The target is the ferredoxin subunit of a nitrite reductase or ring-hydroxylating dioxygenase, or one domain of it. The site combines arginine-rich strands with neighboring loops, and the binder is an antibody Fv.

Target sequence: MKILVQEAILRCGHDGKVENVASQQWVHIKESPILVATDPQGRDISMCPHIGINITPCNKTMPVTKGYSTFITIGGKAVCLDTVEGFTDGTPPGAVKYTVRRPGQTMVGSTA

Starting Fv: VH: QVQLQESGPGLVKPSETLSLTCTVSGFSVTTGELHWVRQAPGKGLEWLGWIYGEGDPYYNTPFTSRLTISVDTSKNQFSLKLSSVTAADTAVYYCAREYYMGLAHWGQGTLVTVSS VL: EIVLTQSPDFQSVTPKEKVTITCRASQSVSHFLHWYQQKPDQSPKLLIKHADELVSGIPSRFSGSGSGTDFTLTINSLEAEDAATYYCQQGYGDEETFGQGTKLEIK

Predicted structure:
């Protein structure tokens, strides 16, 4: 499993882009700050194409449901791994997920 | 309905630049992750590179000095240029779209022959 | 570069039998491994994405399994139309790669 950095690509189930913001700026991999617990949630999703009559596009990420390291922390917060996922606010409600497409770096990983 | 279609010259001379365009419909090139893949006659698939939105492209390492991938949002197209071609660049060239993990949508492919 | 090695390169099989094709990655690709079918003179067709997710419209006789370095495509009851070349592909690394392909023929 690779550690996520701010340049990671996370997408909704309709290929919309999650706008990552790292909450900590001190620990980097290749000058990109590492994402830690709660960083992937509450983020804007841009360019979700799933729009129509009674269809709300994905606009926000909901809380992370898995993908936090059980071993590595920064400032008491678990680092995010490439297994991060959660739900979006898009249609159908409670069924659309966001997942990691690319971690943003390939040098550093964890088994836990 | 999502469609991709490759277009360009079928014959290119050695040392010249191979130039292809993929015309996309059913989605915007700015919202897709778009790939170029080629297949030499009788050989397997070879990944060339990808571009996402209007971001910087990412290339397969052997091609970094010769390959350019770019997007034209006004025409809903993306393009491939491969400079200094040789007979080894003779292949069917595909454009493809990654969607929900994996290359879900493919063009029909276009054969490009590099020959004097 | 992550090298994907498929096995076997070629297999001649009897209809209705179970077929297993393997793909081994030179380093972990987690679950970012996809399977494609290509018939002569056609574009590749995505069958299985994300190691084990069957693509909509693909027959249920196709399945995928594995994670990390070892992956398997299974055809549980082979049909004549399944004669094709099969490729695995990883989208985990900075550079994506395909396996060398596995050609299936029907006896």
């Amino acid at each position: 499993m690779k550690i996520l950095v701010q340049e990671a690509i996370l997408r909704c189930g309709h290929d919309g882009k999650v706008e990552n913001v790292a909450s900590q700026q001190w620990v980097h991999i290749k000058e990109s700050p590492i994402l830690v617990a709660t960083d992937p949630q509450g983020r804007d999703i841009s360019m979700c194409p799933h729009i129509g009559i009674n269809i709300t596009p994905c606009n926000k990420t909901m809380p992370v449901t898995k993908g936090y390291s059980t071993f590595i922390t920064i400032g008491g917060k678990a680092v995010c791994l490439d297994t991060v996922e959660g739900f979006t606010d898009g249609t159908p409600p409670g069924a659309v997920k966001y997942t990691v497409r690319r971690p943003g770096q390939t040098m550093v990983g964890s088994t836990a | 309905q999502v469609q991709l279609q490759e277009s360009g010259p079928g014959l290119v001379k050695p040392s010249e630049t191979l130039s292809l365009t993929c015309t996309v419909s059913g989605f915007s090139v700015t919202t897709g992750e778009l790939h170029w893949v080629r297949q030499a006659p009788g050989k397997g698939l070879e990944w060339l590179g990808w571009i996402y939105g209007e971001g910087d492209p990412y290339y397969n390492t052997p091609f970094t000095s010769r390959l350019t991938i770019s997007v034209d949002t006004s025409k809903n197209q993306f393009s491939l240029k491969l400079s200094s071609v040789t007979a080894a660049d003779t292949a069917v060239y595909y454009c493809a779209r990654e969607y929900y993990m994996g290359l879900a949508h493919w063009g029909q492919g276009t054969l490009v022959t590099v020959s004097s | 570069e992550i090298v994907l090695t498929q096995s076997p390169d070629f297999q001649s099989v009897t209809p209705k039998e179970k077929v297993t094709i393997t793909c081994r990655a030179s380093q972990s690709v987690s679950h970012f491994l996809h399977w494609y079918q290509q018939k002569p003179d056609q574009s590749p067709k995505l069958l299985i994405k994300h190691a084990d997710e069957l693509v909509s419209g693909i027959p249920s006789r196709f399945s995928g399994s594995g994670s990390g370095t070892d992956f398997t495509l299974t055809i549980n009851s082979l049909e004549a139309e399944d004669a094709a070349t099969y490729y695995c592909q990883q989208g985990y690394g900075d550079e994506e790669t395909f396996g060398q392909g596995t050609k299936l023929e029907i006896k």

The target's strands contribute Arg11, Asp15, Lys17, Val100, Arg101 and Arg102, and its loops include Gly13, His14, Met47 and Asp82. Numbering is sequential within each chain; binder residues are marked VH or VL, and unmarked residues are the target's. All structures and effects come from comparing computed models, not from measurement.

## Mutant 1

At first pass, VH p.Glu98Gln/VL p.Phe32Tyr seems to help predicted binding. VH Glu98 forms salt bridges with Arg11 and Arg101 but lies near the like-charged Asp15, whereas glutamine only grazes all three, perhaps relieving repulsion. VL Tyr32 trades packing on Val100 and Arg101 for a hydrogen bond to the Val100 backbone. Neither substitution can be credited alone, and both enter the parent sequence.

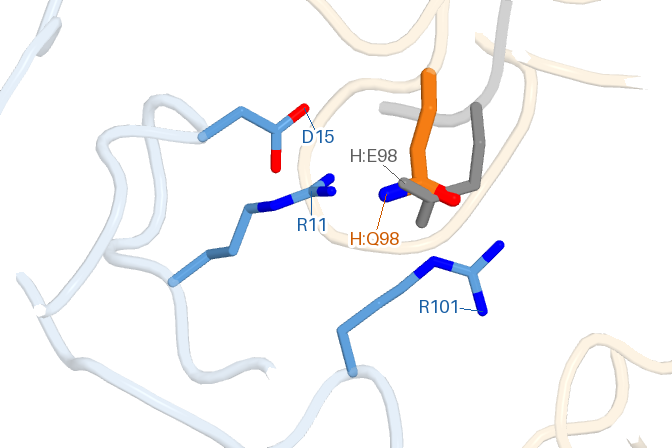
VH p.Glu98Gln beside Arg11, Asp15 and Arg101, with the old side chain gray, the new one orange and target residues blue. In every panel, a dashed line is a polar contact in that particular model; a bond that most other predictions lack is treated as absent in the text.

## Mutant 2

Carrying VH p.Tyr100His/VL p.Gly91Trp, the binder is expected to attach about as firmly as before. VH residue 100 shifts from packing on Gly13 to contacting His14 and Asp15. VL Trp91 rests against Arg101 in place of a backbone hydrogen bond, while VH Met101 loses that arginine. Gains and losses may cancel, and the parent sequence stands.

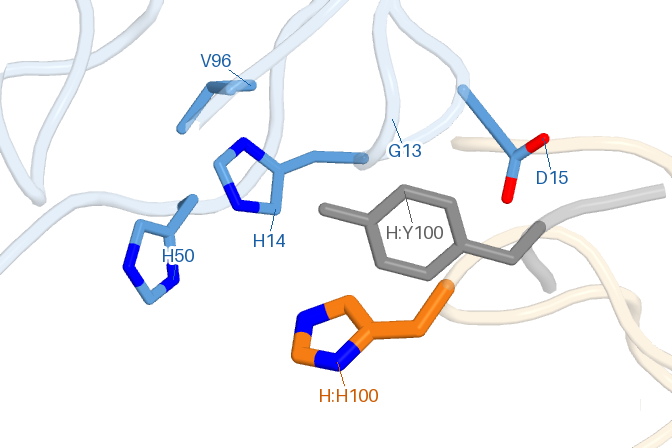
VH p.Tyr100His with Gly13, His14 and Asp15.

## Mutant 3

The main point about VH p.Tyr52Glu/VL p.Tyr92Lys is that it greatly weakens the modelled interaction. In the parent sequence, VH Tyr52 lies against Arg11, Asp15, Lys17 and Met47 and hydrogen-bonds to the target backbone, while VL Tyr92 bonds to Asp82. The mutant cannot be placed reliably, so blaming these lost contacts is an inference. It is not retained.

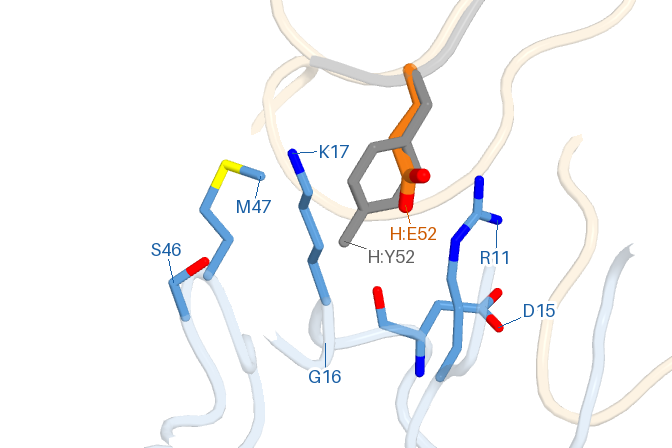
VH p.Tyr52Glu laid onto the parent pose, near Arg11, Asp15, Lys17 and Met47.

## Mutant 4

VH p.Tyr52Arg/VH p.Tyr58Leu seems to hurt predicted binding severely and is dropped. It removes the same central ring in CDR-H2, along with that of VH Tyr58, which touches Ile9 and Arg102. Arginine may be a poor replacement for tyrosine's shape and hydroxyl, but no dependable pose shows this.

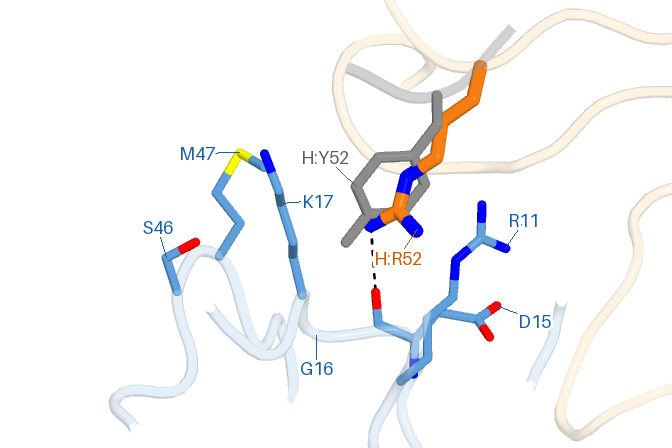
VH p.Tyr52Arg among Arg11, Asp15, Lys17 and Met47.

## Mutant 5

With VH p.Thr30Gly/VH p.Glu54Ser, the binder is predicted to attach with similar firmness. VH residue 30 only brushes Met47 in either form, and VH residue 54 has no stable partner before or after. Both appear peripheral, and the parent sequence is unchanged.

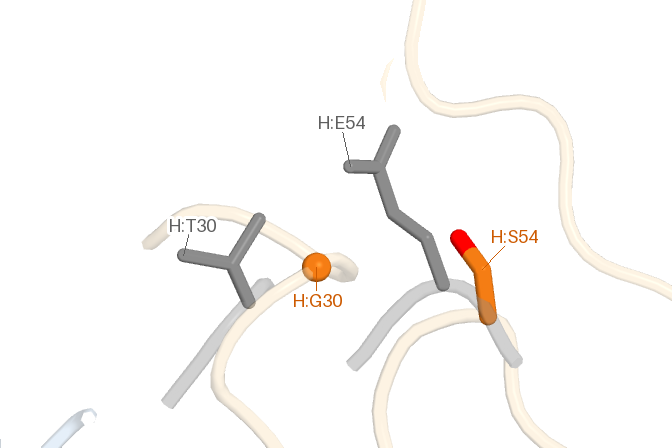
VH p.Thr30Gly/VH p.Glu54Ser, with no target residue near enough to draw.

## Mutant 6

VL p.Tyr32Phe/VL p.Gly91Leu leaves the computed interaction essentially alone and is not adopted. VL Phe32 packs against Val100 instead of hydrogen-bonding to it. VL Leu91 keeps the bond to Arg101, which uses the binder's backbone and so may tolerate a larger side chain.

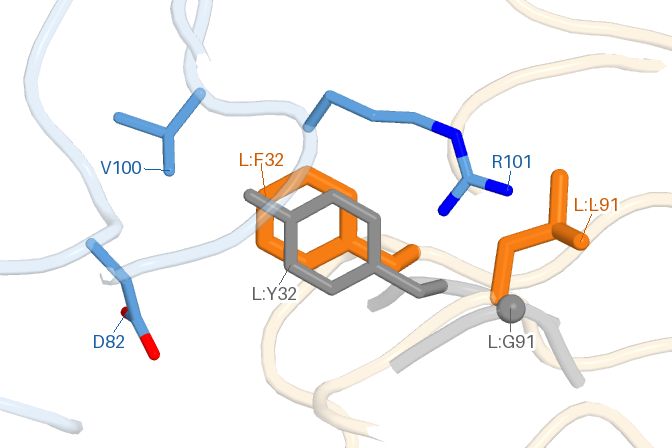
VL p.Tyr32Phe/VL p.Gly91Leu with Asp82, Val100 and Arg101.

## Mutant 7

On a first look, VL p.Gly91Ser/VL p.Tyr92Lys hurts predicted binding badly. No trustworthy pose emerges, and the parent sequence stays. Since VL position 91 accepts tryptophan and leucine in other pairs, suspicion falls on removing VL Tyr92, which packs against and hydrogen-bonds to Asp82.

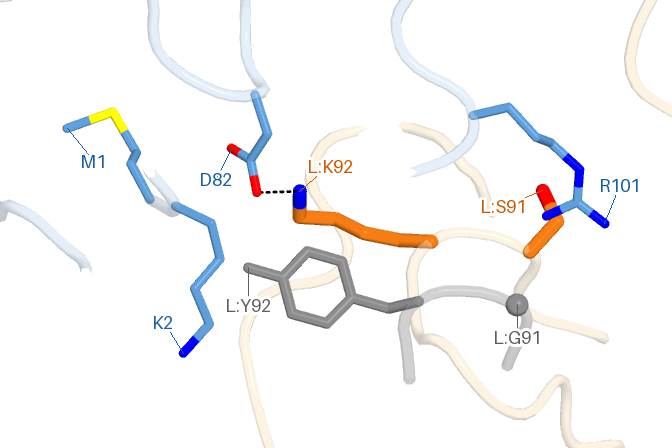
VL p.Gly91Ser/VL p.Tyr92Lys near Lys2, Asp82 and Arg101.

## Mutant 8

Carrying VH p.Tyr52Val/VL p.Glu96Leu, the binder is expected to attach far less firmly. Valine lacks the reach and hydroxyl of VH Tyr52, and leucine cannot reproduce the salt bridge from VL Glu96 to Arg101. With the pose uncertain, either loss could be responsible. Neither substitution is kept.

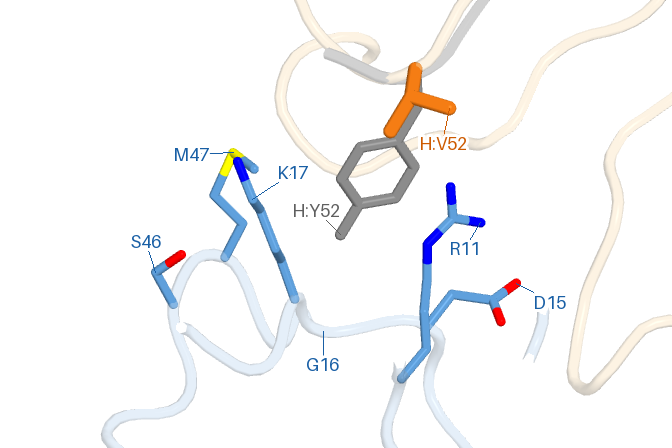
VH p.Tyr52Val laid onto the parent pose, near Arg11, Asp15, Lys17 and Met47.

## Mutant 9

The thing to know about VH p.Leu34Lys/VL p.Gly93Ser is that it strengthens the modelled interaction. The contacts do not readily explain why: VH residue 34 has no lasting target contact in either form, and VL Ser93 keeps glycine's backbone bond to Arg102. Elsewhere, VH Glu33 gains a backbone bond to Asp15, while VH Tyr58 leaves Ile9 and Arg102. Both substitutions join the parent sequence.

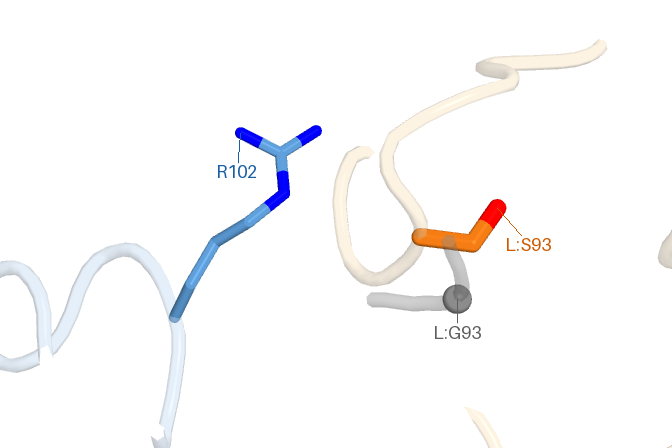
VL p.Gly93Ser beside Arg102.

## Mutant 10

VH p.Tyr52Asp/VL p.Glu96Lys appears very harmful to predicted binding and is discarded. Besides removing the VH Tyr52 ring, it puts a positive charge where VL Glu96 pairs with Arg101 and Arg102. Repulsion is plausible, although the model settles on no reliable arrangement.

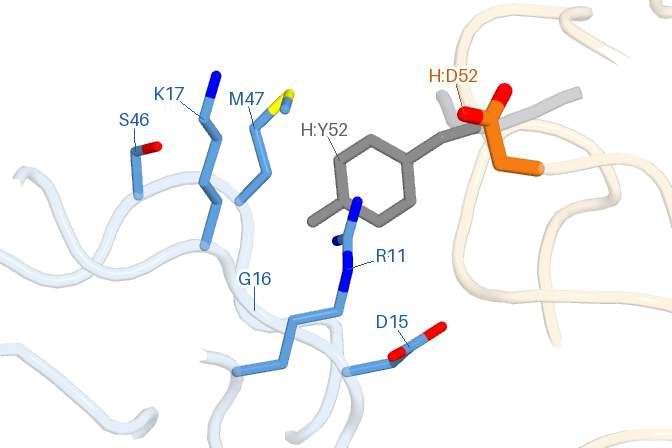
VH p.Tyr52Asp with Arg11, Asp15, Lys17 and Met47.

## Mutant 11

With VH p.Glu33Tyr/VL p.Tyr32Phe, the binder is predicted to hold the target much less firmly. Its placement is uncertain, and the parent sequence stands. VL Phe32 is tolerated in mutant 6, so the likelier cause is loss of the VH Glu33 salt bridges to Arg11 and Arg101.

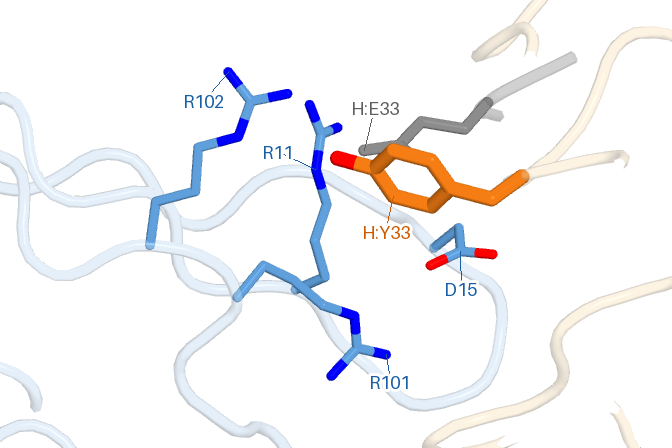
VH p.Glu33Tyr among Arg11, Asp15, Arg101 and Arg102.

## Mutant 12

VH p.Tyr58Asp/VL p.Tyr32Phe strengthens the computed interaction. VH Tyr58 has no steady partner in the parent sequence, whereas aspartate forms a salt bridge with Arg102. VL Phe32 gives up hydrogen bonds to the Asp82 and Val100 backbones but packs against both residues and Arg101. The new charge pair is a plausible contributor, though it is not tested alone. Both substitutions are carried forward.

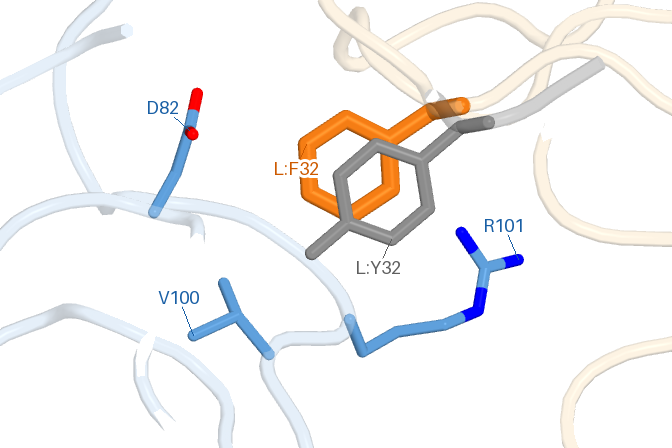
VL p.Tyr32Phe with Asp82, Val100 and Arg101.

## Mutant 13

At first pass, VH p.Glu33Asp/VH p.Tyr52Trp seems to reduce predicted binding sharply, and it is not retained. Although both substitutions are conservative, no credible pose results. Aspartate may be too short to bridge Arg11 and Arg101, and the bulkier tryptophan lacks the hydroxyl for bonding to the Asp15 and Lys17 backbones.

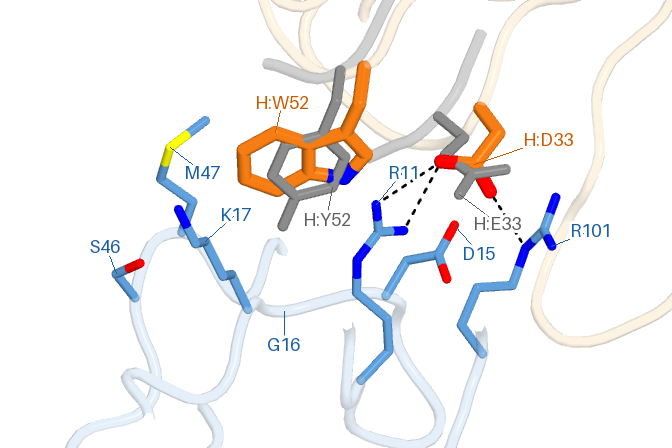
VH p.Glu33Asp/VH p.Tyr52Trp near Arg11, Asp15, Lys17, Met47 and Arg101.

## Mutant 14

Carrying VH p.Gly53Leu/VL p.Asp94Phe, the binder is expected to attach far more loosely. VH Leu53 presses on Met47, which glycine only skims, and VH Tyr52 loses its own contact there. VL Phe94 replaces a salt bridge to Arg102 with a glancing touch. Either change could account for the loss, and the parent sequence stays.

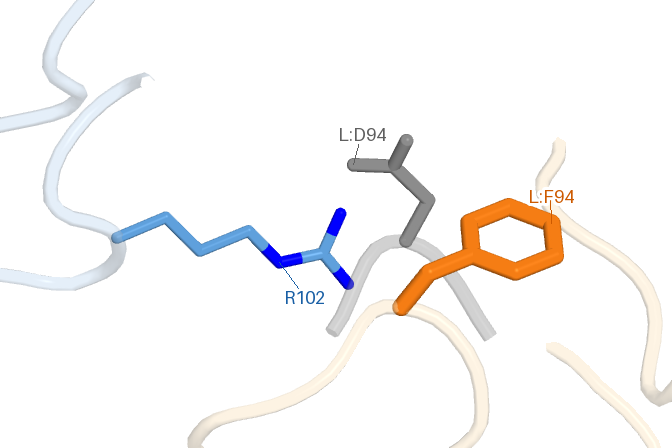
VL p.Asp94Phe beside Arg102.

## Mutant 15

The main point about VH p.Thr31Glu/VH p.Trp50Glu is that it greatly weakens the predicted interaction. In the parent sequence, VH Thr31 rests on Pro49, and VH Trp50 just reaches Arg11 and Arg102. These modest contacts do not explain so large an effect, and the mutant's pose is unresolved; the tryptophan may support neighboring loops. The pair is not adopted.

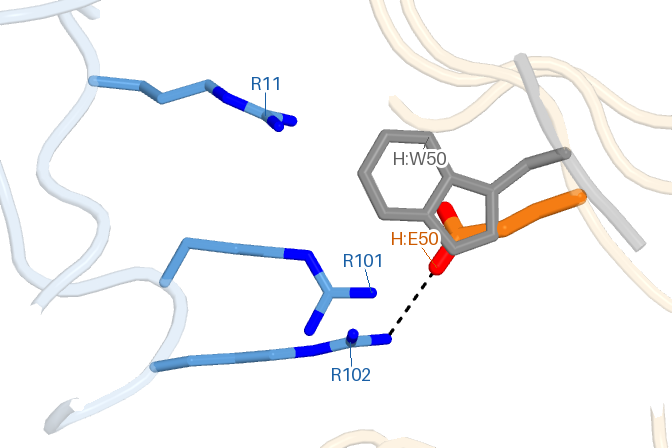
VH p.Trp50Glu with Arg11, Arg101 and Arg102.

## Resulting design

Mutant 12 is the best overall, with predicted binding far better than that of the starting Fv. It carries VH p.Leu34Lys/VH p.Tyr58Asp/VH p.Glu98Gln/VL p.Gly93Ser, with VL residue 32 back to phenylalanine.

Final Fv: VH: QVQLQESGPGLVKPSETLSLTCTVSGFSVTTGEKHWVRQAPGKGLEWLGWIYGEGDPDYNTPFTSRLTISVDTSKNQFSLKLSSVTAADTAVYYCARQYYMGLAHWGQGTLVTVSS VL: EIVLTQSPDFQSVTPKEKVTITCRASQSVSHFLHWYQQKPDQSPKLLIKHADELVSGIPSRFSGSGSGTDFTLTINSLEAEDAATYYCQQGYSDEETFGQGTKLEIK

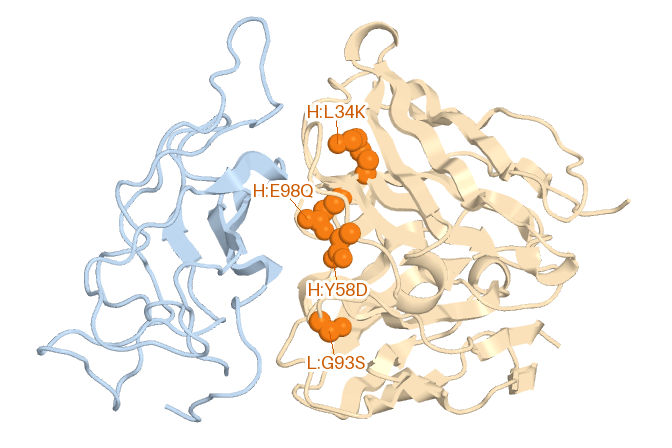
The final complex, with the target pale blue, the binder pale orange and side chains that differ from the start as orange spheres.

The predictions favor acidic side chains positioned against the target's arginines: VH Glu33 at Arg11 and Arg101, VL Glu96 at Arg101 and Arg102, and VH Asp58 and VL Asp94 at Arg102. The favored design also has neutral VH Gln98 beside Asp15, tyrosines at VH 52 and VL 92, and an aromatic ring at VL 32. VH positions 30, 54 and 100 and VL position 91 appear more permissive.

The models disfavor pairs that replace VH Tyr52, VL Tyr92, VH Glu33, VL Asp94 or VL Glu96, and adding acid at both VH 31 and VH 50 fares poorly despite the basic site. Because every substitution comes in a pair, these preferences for single positions remain inferences.